Nanobody mutants against a DUF2267 domain-containing protein

The target was a DUF2267 domain-containing protein from Candidatus Dojkabacteria bacterium.

Target sequence: MTDNSLKQQSPQDNRAAQLREDLQQKIVDIITHKLESGEMTEERAKSIAKMTLAKLPEGISYNELMKVVPTIDHEFEELHNAVLPIVVDYQQKIESQIQSKVSELMKQRKYADALILAKQAIEFESKLRPDKSKPSHNE

Starting nanobody, numbered sequentially along the chain: EVQLVESGGGLVQPGGSLRLSCVGSGRSFRLMSVGWYRQAPGQEPEFLARITMFGEIKYADSVKGRFTISRDLAKSTVYLQMDYLKPEDTAVYYCNAEGLFGKYSAWGQGTQVTVSS

Predicted starting complex, target first:
């Protein structure tokens, strides 16, 4: 019995599965390290594991995964370093795609359309960076 | 770096009972899902029972009602109580520990259980 149909996944499904696996691995490594060093209680470790199972189910779509990943370290700051690279990379990819579309519209002399897209991207990006209100507080 | 040490196997008469133990090393063992499997010569390995780090238990239908898995966290030990043993229960029994999300797997060396009249 072969499961060739299970191996024919879309590129987006493969990307989500790989990212989920990588994130789970980083979370396990953080928990294990801190538990063995005494920096984390068993109760805290179980809470993180429960949250991770709930938010990262097997088969999660790429779109749903990208909505969830920025929320993973909200109550569990220990996970910040696992989450941040994924969020930054995602934001950079979106910014690059938008810049490419704006440049294309500018070459077509569709300046009003390009301006509308750029304005929408700025508004969307500001909604994705809720910590803009905090950086000046720490200086 | 988790190591598993199994014990409690042996020869037992039909209808008898046996308790297997799986002792795990390291603090991380307490966060692992631990299961029992068996393999008779010439057959595929068979899942028997598993207990998760949250205490959730699952049994194979073939042993439900006769086998009981339990855990003693203070001793870092998972037990398989086997009651009403039959000759077809004769096999090498293995414990397996899996870390969170299926990461970092370990197997014990196996312990022989022989049920013979």
């Amino acid at each position: 019995m072969t499961d060739n149909s299970l191996k024919q996944q879309s590129p987006q499904d493969n990307r989500a599965a790989q990212l989920r696996e990588d994130l789970q691995q980083k979370i396990v490594d953080i928990i294990t390290h801190k538990l063995e060093s005494g920096e984390m209680t068993e109760e805290r470790a179980k809470s993180i594991a429960k949250m991770t199972l709930a938010k990262l189910p097997e088969g999660i779509s790429y779109n749903e995964l990208m909505k969830v990943v920025p929320t993973i370290d909200h109550e569990f700051e220990e996970l910040h370093n696992a989450v941040l690279p994924i969020v930054v990379d995602y934001q950079q990819k979106i910014e690059s795609q938008i810049q490419s579309k704006v440049s294309e519209l500018m070459k077509q002399r569709k300046y009003a359309d390009a301006l509308i897209l750029a304005k929408q991207a700025i508004e969307f990006e500001s909604k994705l960076r809720p910590d803009k209100s905090k950086p000046s507080h720490n200086e | 770096e988790v190591q598993l040490v199994e014990s409690g196997g042996g020869l037992v008469q039909p209808g008898g009972s046996l308790r297997l133990s799986c002792v795990g090393s390291g603090r991380s063992f307490r966060l692992m899902s631990v299961g029992w499997y068996r393999q008779a010569p010439g057959q595929e390995p068979e899942f028997l029972a598993r207990i998760t780090m949250f205490g959730e238990i699952k049994y194979a239908d073939s042993v439900k009602g006769r086998f009981t898995i339990s855990r003693d966290l203070a001793k870092s030990t998972v037990y398989l109580q086997m009651d009403y043993l039959k000759p077809e229960d004769t096999a090498v029994y293995y414990c397996n520990a899996e870390g969170l999300f299926g990461k970092y797997s370990a197997w014990g060396q196996g312990t022989q259980v022989t049920v013979s009249s």

All structures and outcomes below were predicted by computation, and none was tested in the laboratory.

Mutant 1. With L100S in place, the target was predicted to be engaged worse than by the incumbent, at this point the starting design. L100, in the binder's CDR3, had rested against target I31 and A49, and the serine mutant could not be placed reliably on the target. A small hydroxyl side chain probably left this nonpolar patch uncovered. Leucine was kept.

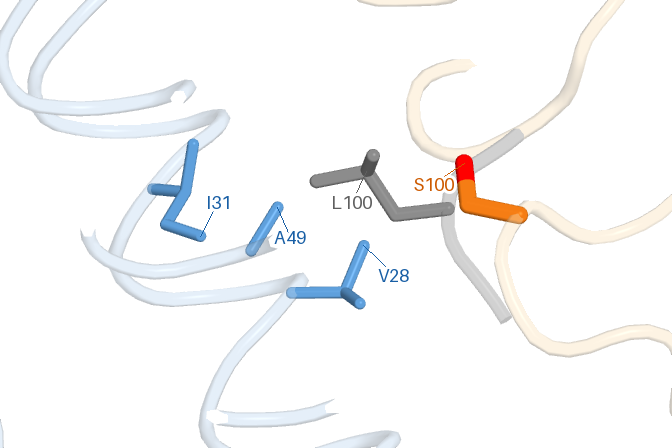
L100S beside target V28, I31 and A49, with the old side chain in gray, the new one in orange and the target's residues in blue. Each close-up shows one of several predicted models, with close polar atoms joined by dashes; the description keeps to bonds found in a majority of the models.

Mutant 2. Under F54L, predicted affinity for the target went down. The ring of F54, in CDR2, had lain against target K50, whereas the leucine mutant had no dependable binding geometry. A flat aromatic face can sit along a lysine's hydrocarbon stem, and the smaller, branched leucine may have been a poor substitute. The mutation was dropped.

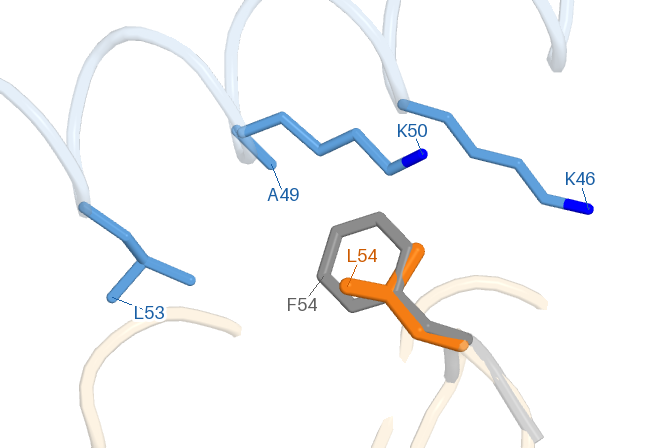
F54L with target K46, A49, K50 and L53.

Mutant 3. As far as predicted binding went, F101Q was detrimental. F101, in CDR3, had been nestled among target Q24, I27, V28, A49, T52 and L53, a largely hydrophobic pocket between helices. With glutamine, the position of the binder became uncertain. A flexible amide would presumably fill the pocket less well and find few hydrogen-bond partners there, so the incumbent stood.

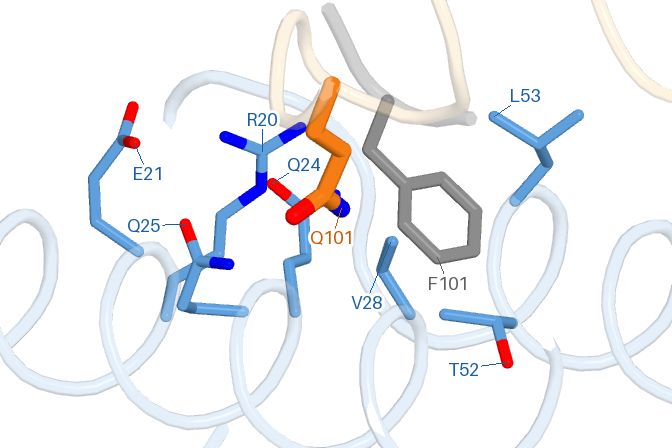
F101Q, with the mutant laid onto the earlier design's pose, among target residues including Q24, V28, T52 and L53.

Mutant 4. With R30E in place, the target was predicted to be engaged about as well as by the incumbent. R30, in CDR1, had leaned on target E42 and formed a salt bridge with it. Reversing the charge might have been expected to cause repulsion, so the old contacts did not explain the tie. The mutant also lacked a trustworthy pose, making it weak evidence that glutamate was tolerated. Arginine stayed.

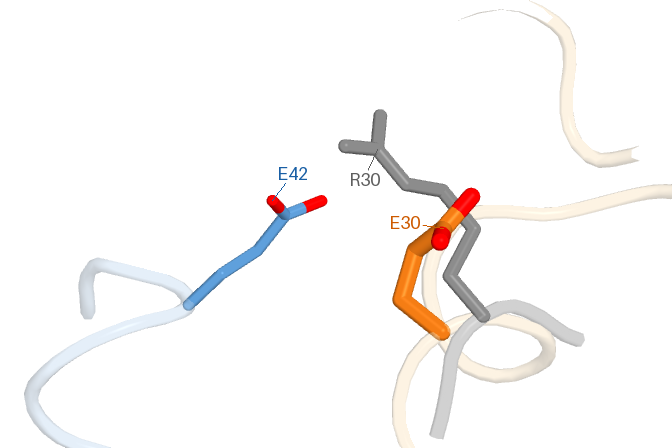
R30E next to target E42.

Mutant 5. Under L31N, the computed affinity fell. The binder's L31, in CDR1, had made nonpolar contacts with target L35 and A45, and no convincing arrangement of the complex emerged with asparagine. The two side chains are similar in size, which suggested that the trouble lay in putting a polar amide against a hydrocarbon surface. The mutation was not retained.

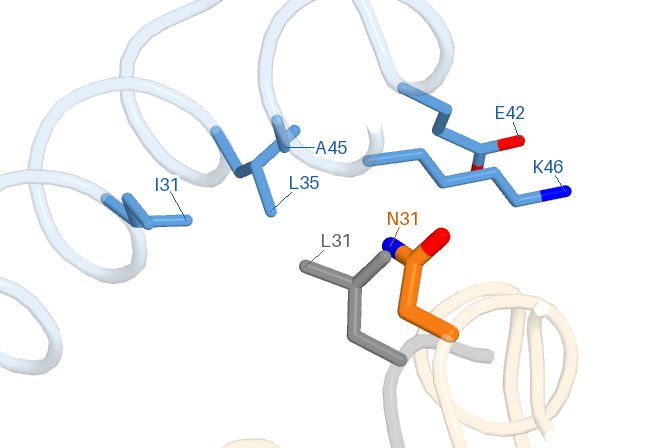
L31N with target I31, L35, E42, A45 and K46.

Mutant 6. For predicted binding, L100Y was unfavorable. Leucine's contacts with target I31 and A49 gave way to a complex too uncertain to interpret. Tyrosine offers plenty of nonpolar surface, but its long, rigid ring may not have fitted the space. Together with the serine mutant, this suggested that CDR3 position 100 needed a hydrophobic side chain of a particular size. The incumbent was unchanged.

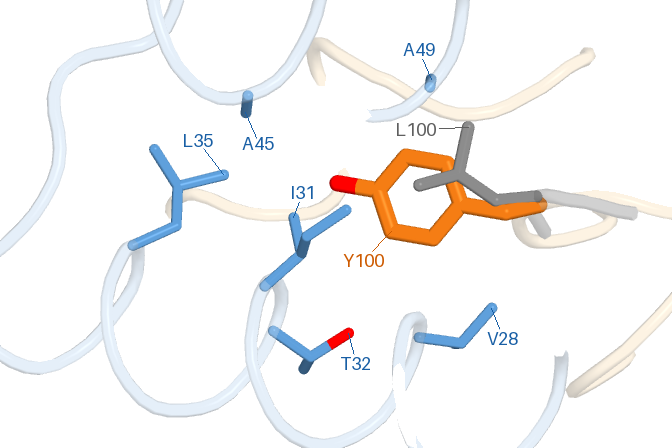
L100Y with target V28, I31, T32, L35, A45 and A49.

Mutant 7. With S28I in place, the modelled engagement of the target was far better than the incumbent's. S28, in CDR1, had only grazed target T32 and E36. Isoleucine settled against T32, and its backbone made a hydrogen bond to E36, although the binder's L31 lost contact with target A45. The larger, branched side chain probably covered the threonine's methyl group and may have steadied the loop where its main chain could reach the glutamate. S28I was carried forward in the new incumbent.

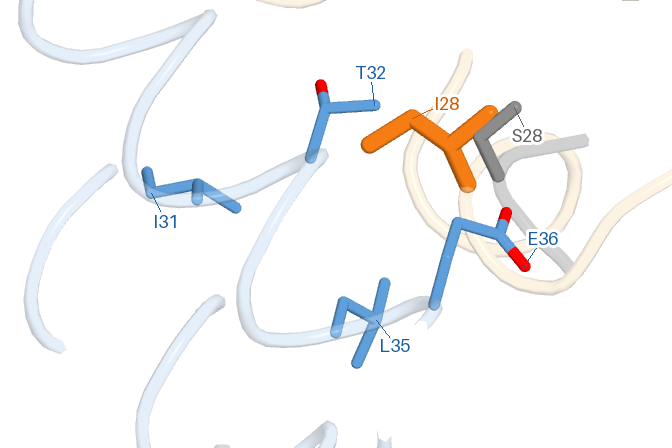
S28I with target I31, T32, L35 and E36.

Mutant 8. Under R27V, affinity was predicted to decline. In the incumbent, CDR1 residue R27 had lain along target L35 and E36, hydrogen bonding to the backbone of L35 and, through its own backbone, to E36. Valine still touched both residues but made neither bond. The backbone bond from binder I28 to target E36 disappeared too, as did the packing of binder Y104 against target Q25. Arginine's reach and hydrogen-bond donors seemed to secure CDR1 at the end of this helix in a way that nonpolar contact alone could not. R27 was kept.

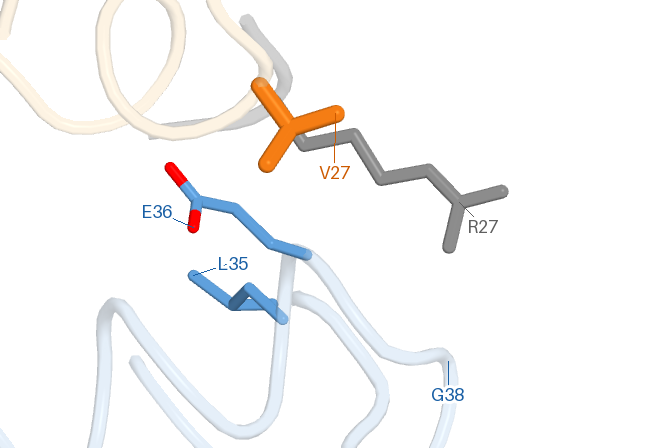
R27V with target L35, E36 and G38.

Mutant 9. As far as binding the target went, T52N was predicted to be beneficial. Neither threonine nor asparagine at this CDR2 position of the binder made a lasting contact with the target, so the contacts did not account for the gain. An effect on the shape of the loop was possible but unproven. The mutant, carrying S28I and T52N, became the incumbent.

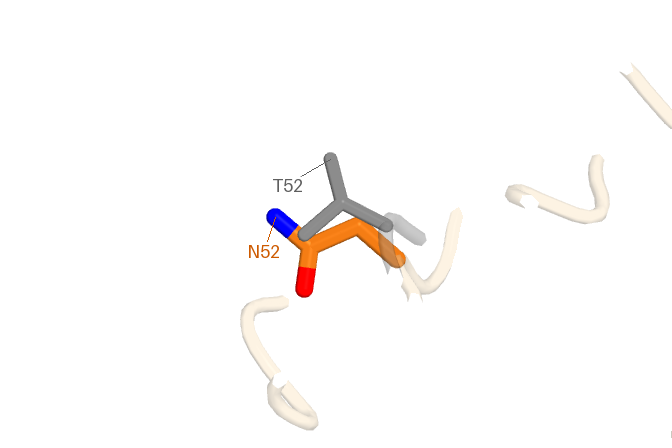
T52N in the binder, with no target residue close enough to be drawn.

Mutant 10. With L100I in place, the binder was predicted to hold the target less well than the incumbent did. Leucine had touched target I31 and A49, while isoleucine kept I31 and exchanged A49 for V28. Elsewhere, binder F54 picked up target L53, but binder R27 and Y104 no longer rested against target E36 and Q25, respectively. Since the two isomers are equally large and similarly hydrophobic, shape was the likely cause: branching nearer the backbone may have shifted how the binder sat. Leucine remained.

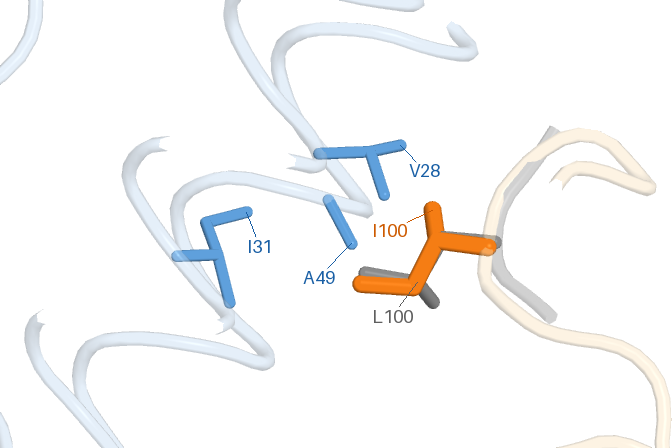
L100I with target V28, I31 and A49.

Mutant 11. Under K103W, predicted affinity dropped steeply. K103, in CDR3, had stretched across target Q24, Q25 and V28 and ended in a salt bridge with target E21. The tryptophan mutant found no well-defined position on the target. Lysine had supplied both a slender nonpolar stem and a positive tip, and a bulky, uncharged indole probably could not stand in for that combination. The mutation was discarded.

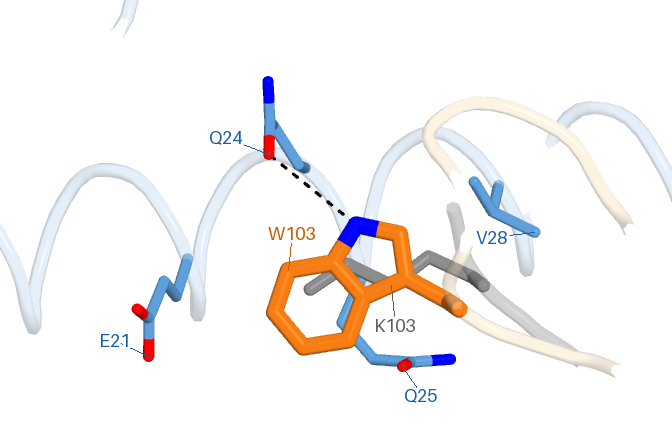
K103W with target E21, Q24, Q25 and V28.

Mutant 12. In terms of modelled binding, L100V was strongly detrimental. Where leucine had sat against target I31 and A49, valine only brushed V28 and A49. Binder L31 regained target A45, and binder Y104 stopped packing against target Q25. Valine branches near the backbone like isoleucine and is a carbon smaller, so it apparently fell short of the patch. With serine, tyrosine, isoleucine and valine all faring worse, leucine's particular length and shape appeared to matter, and it was kept.

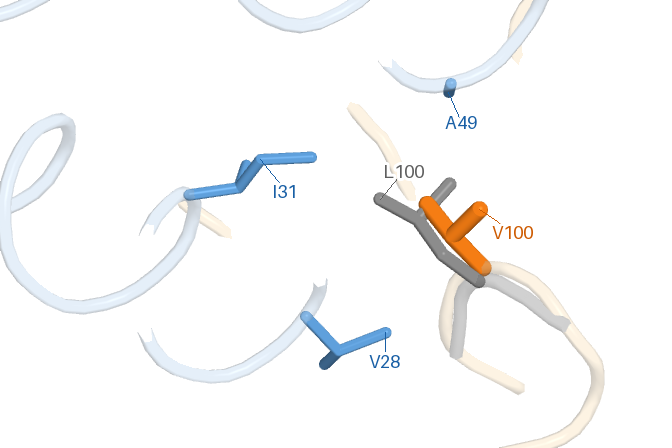
L100V with target V28, I31 and A49.

Mutant 13. With F54Y in place, the target was predicted to be engaged better than by the incumbent. The CDR2 phenylalanine had lain against target K50, while tyrosine made only a glancing contact with target K46. This lighter contact did not explain the improvement. Read alongside F54L, the result suggested that an aromatic ring was useful here, with a hydroxyl perhaps suiting an exposed spot near lysines. F54Y joined S28I and T52N in the new incumbent.

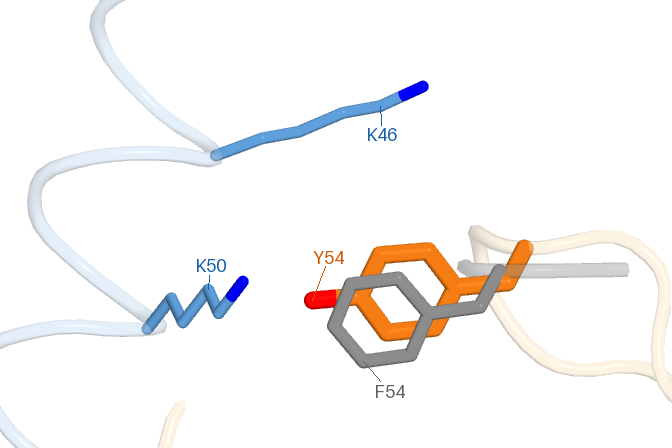
F54Y with target K46 and K50.

Mutant 14. Under F101N, the expected affinity fell sharply. Phenylalanine had still occupied the pocket formed by target Q24, I27, V28, A49, T52 and L53, and with asparagine the complex could not be modelled with any assurance. Like glutamine earlier, a smaller, polar amide probably left the pocket underfilled and removed a hydrophobic anchor for CDR3. The incumbent was retained.

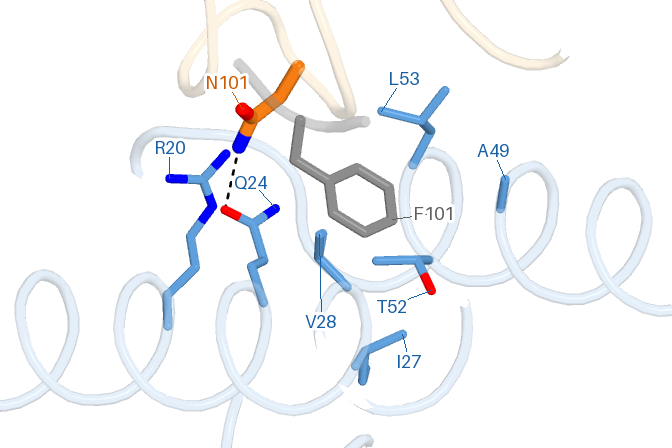
F101N with target R20, Q24, I27, V28, A49, T52 and L53.

Mutant 15. As far as predicted binding went, K103Q was very harmful. Glutamine lost lysine's salt bridge to target E21 and its contact with Q24, and only skimmed Q25 and V28. Other contacts went with them: the backbone bond from binder I28 to target E36, the packing of binder L100 against target A49, and the hydrogen bond from binder Y104 to target Q25. A new salt bridge between binder R27 and target E42 did not compensate. Since slim glutamine and bulky tryptophan both fared much worse, lysine's charge and reach were probably what counted. K103 stayed.

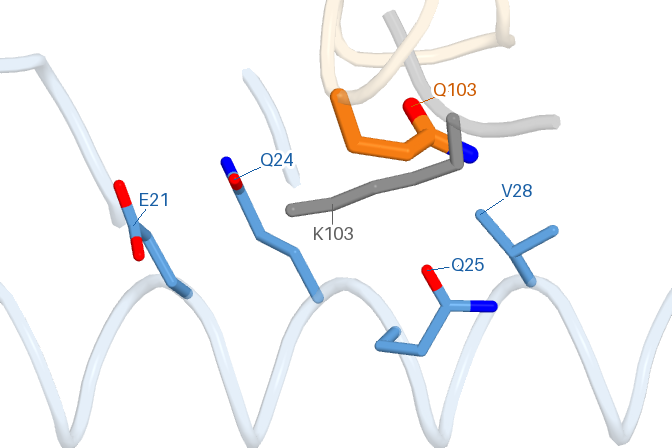
K103Q with target E21, Q24, Q25 and V28.

Mutant 16. With R30V in place, the computed engagement of the target was far worse than the incumbent's. Valine still touched target E42 but could not form arginine's salt bridge. Binder I28 lost its backbone bond to target E36, binder L31 moved from target L35 to A45, and binder L100 moved from target I31 to V28. The short, branched side chain may have unsettled CDR1 and the neighboring packing. Charge alone was a doubtful explanation, because R30E had roughly tied with the starting design, albeit with an uncertain pose. Arginine was kept.

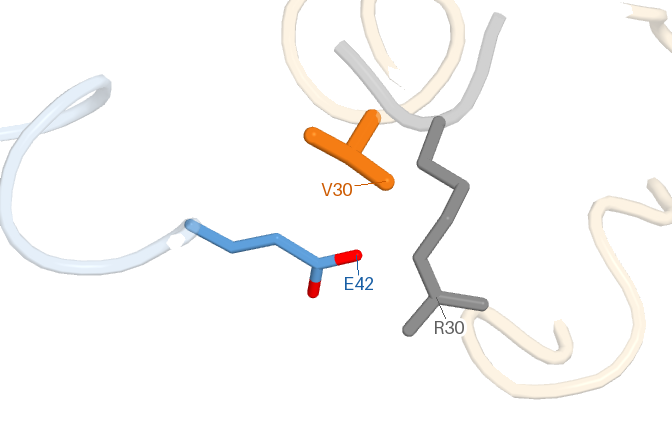
R30V next to target E42.

The best design overall was mutant 13, which carried S28I, T52N and F54Y. It was predicted to bind far better than the starting nanobody, and its interface was modelled with moderate confidence.

Final sequence: EVQLVESGGGLVQPGGSLRLSCVGSGRIFRLMSVGWYRQAPGQEPEFLARINMYGEIKYADSVKGRFTISRDLAKSTVYLQMDYLKPEDTAVYYCNAEGLFGKYSAWGQGTQVTVSS

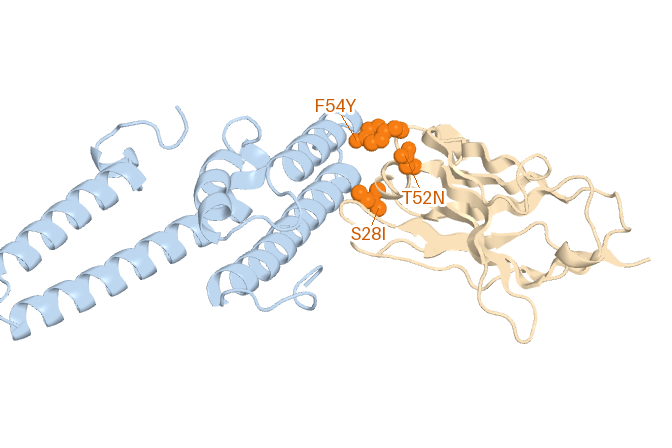
The whole final complex, with the target in pale blue, the binder in pale orange and the side chains that differ from the start as orange spheres.

Against this target's helical surface, the predictions favored a CDR3 with a hydrophobic center and polar flanks. Binder position 101 did best with phenylalanine in the pocket around target I27, V28, A49 and L53, and position 100 with leucine against target I31 and A49. Position 103 called for a long, positive side chain reaching target E21. Binder Y104 hydrogen bonded to target Q25 and D29, although no alternative was tried there.

In CDR1, the predictions favored arginine at 27 for hydrogen bonds around target L35 and E36, isoleucine at 28 against target T32, and leucine at 31 against target L35. Arginine at 30, paired with target E42, was the safest choice, though the need for its charge remained unsettled. In CDR2, where M53 lay against target K46 and was never varied, asparagine at 52 and tyrosine at 54 were preferred for reasons the contacts did not reveal. The predictions argued against polar side chains at binder positions 31, 100 and 101, even conservative changes of shape at 100, leucine at 54, valine in place of either CDR1 arginine, and uncharged replacements at 103.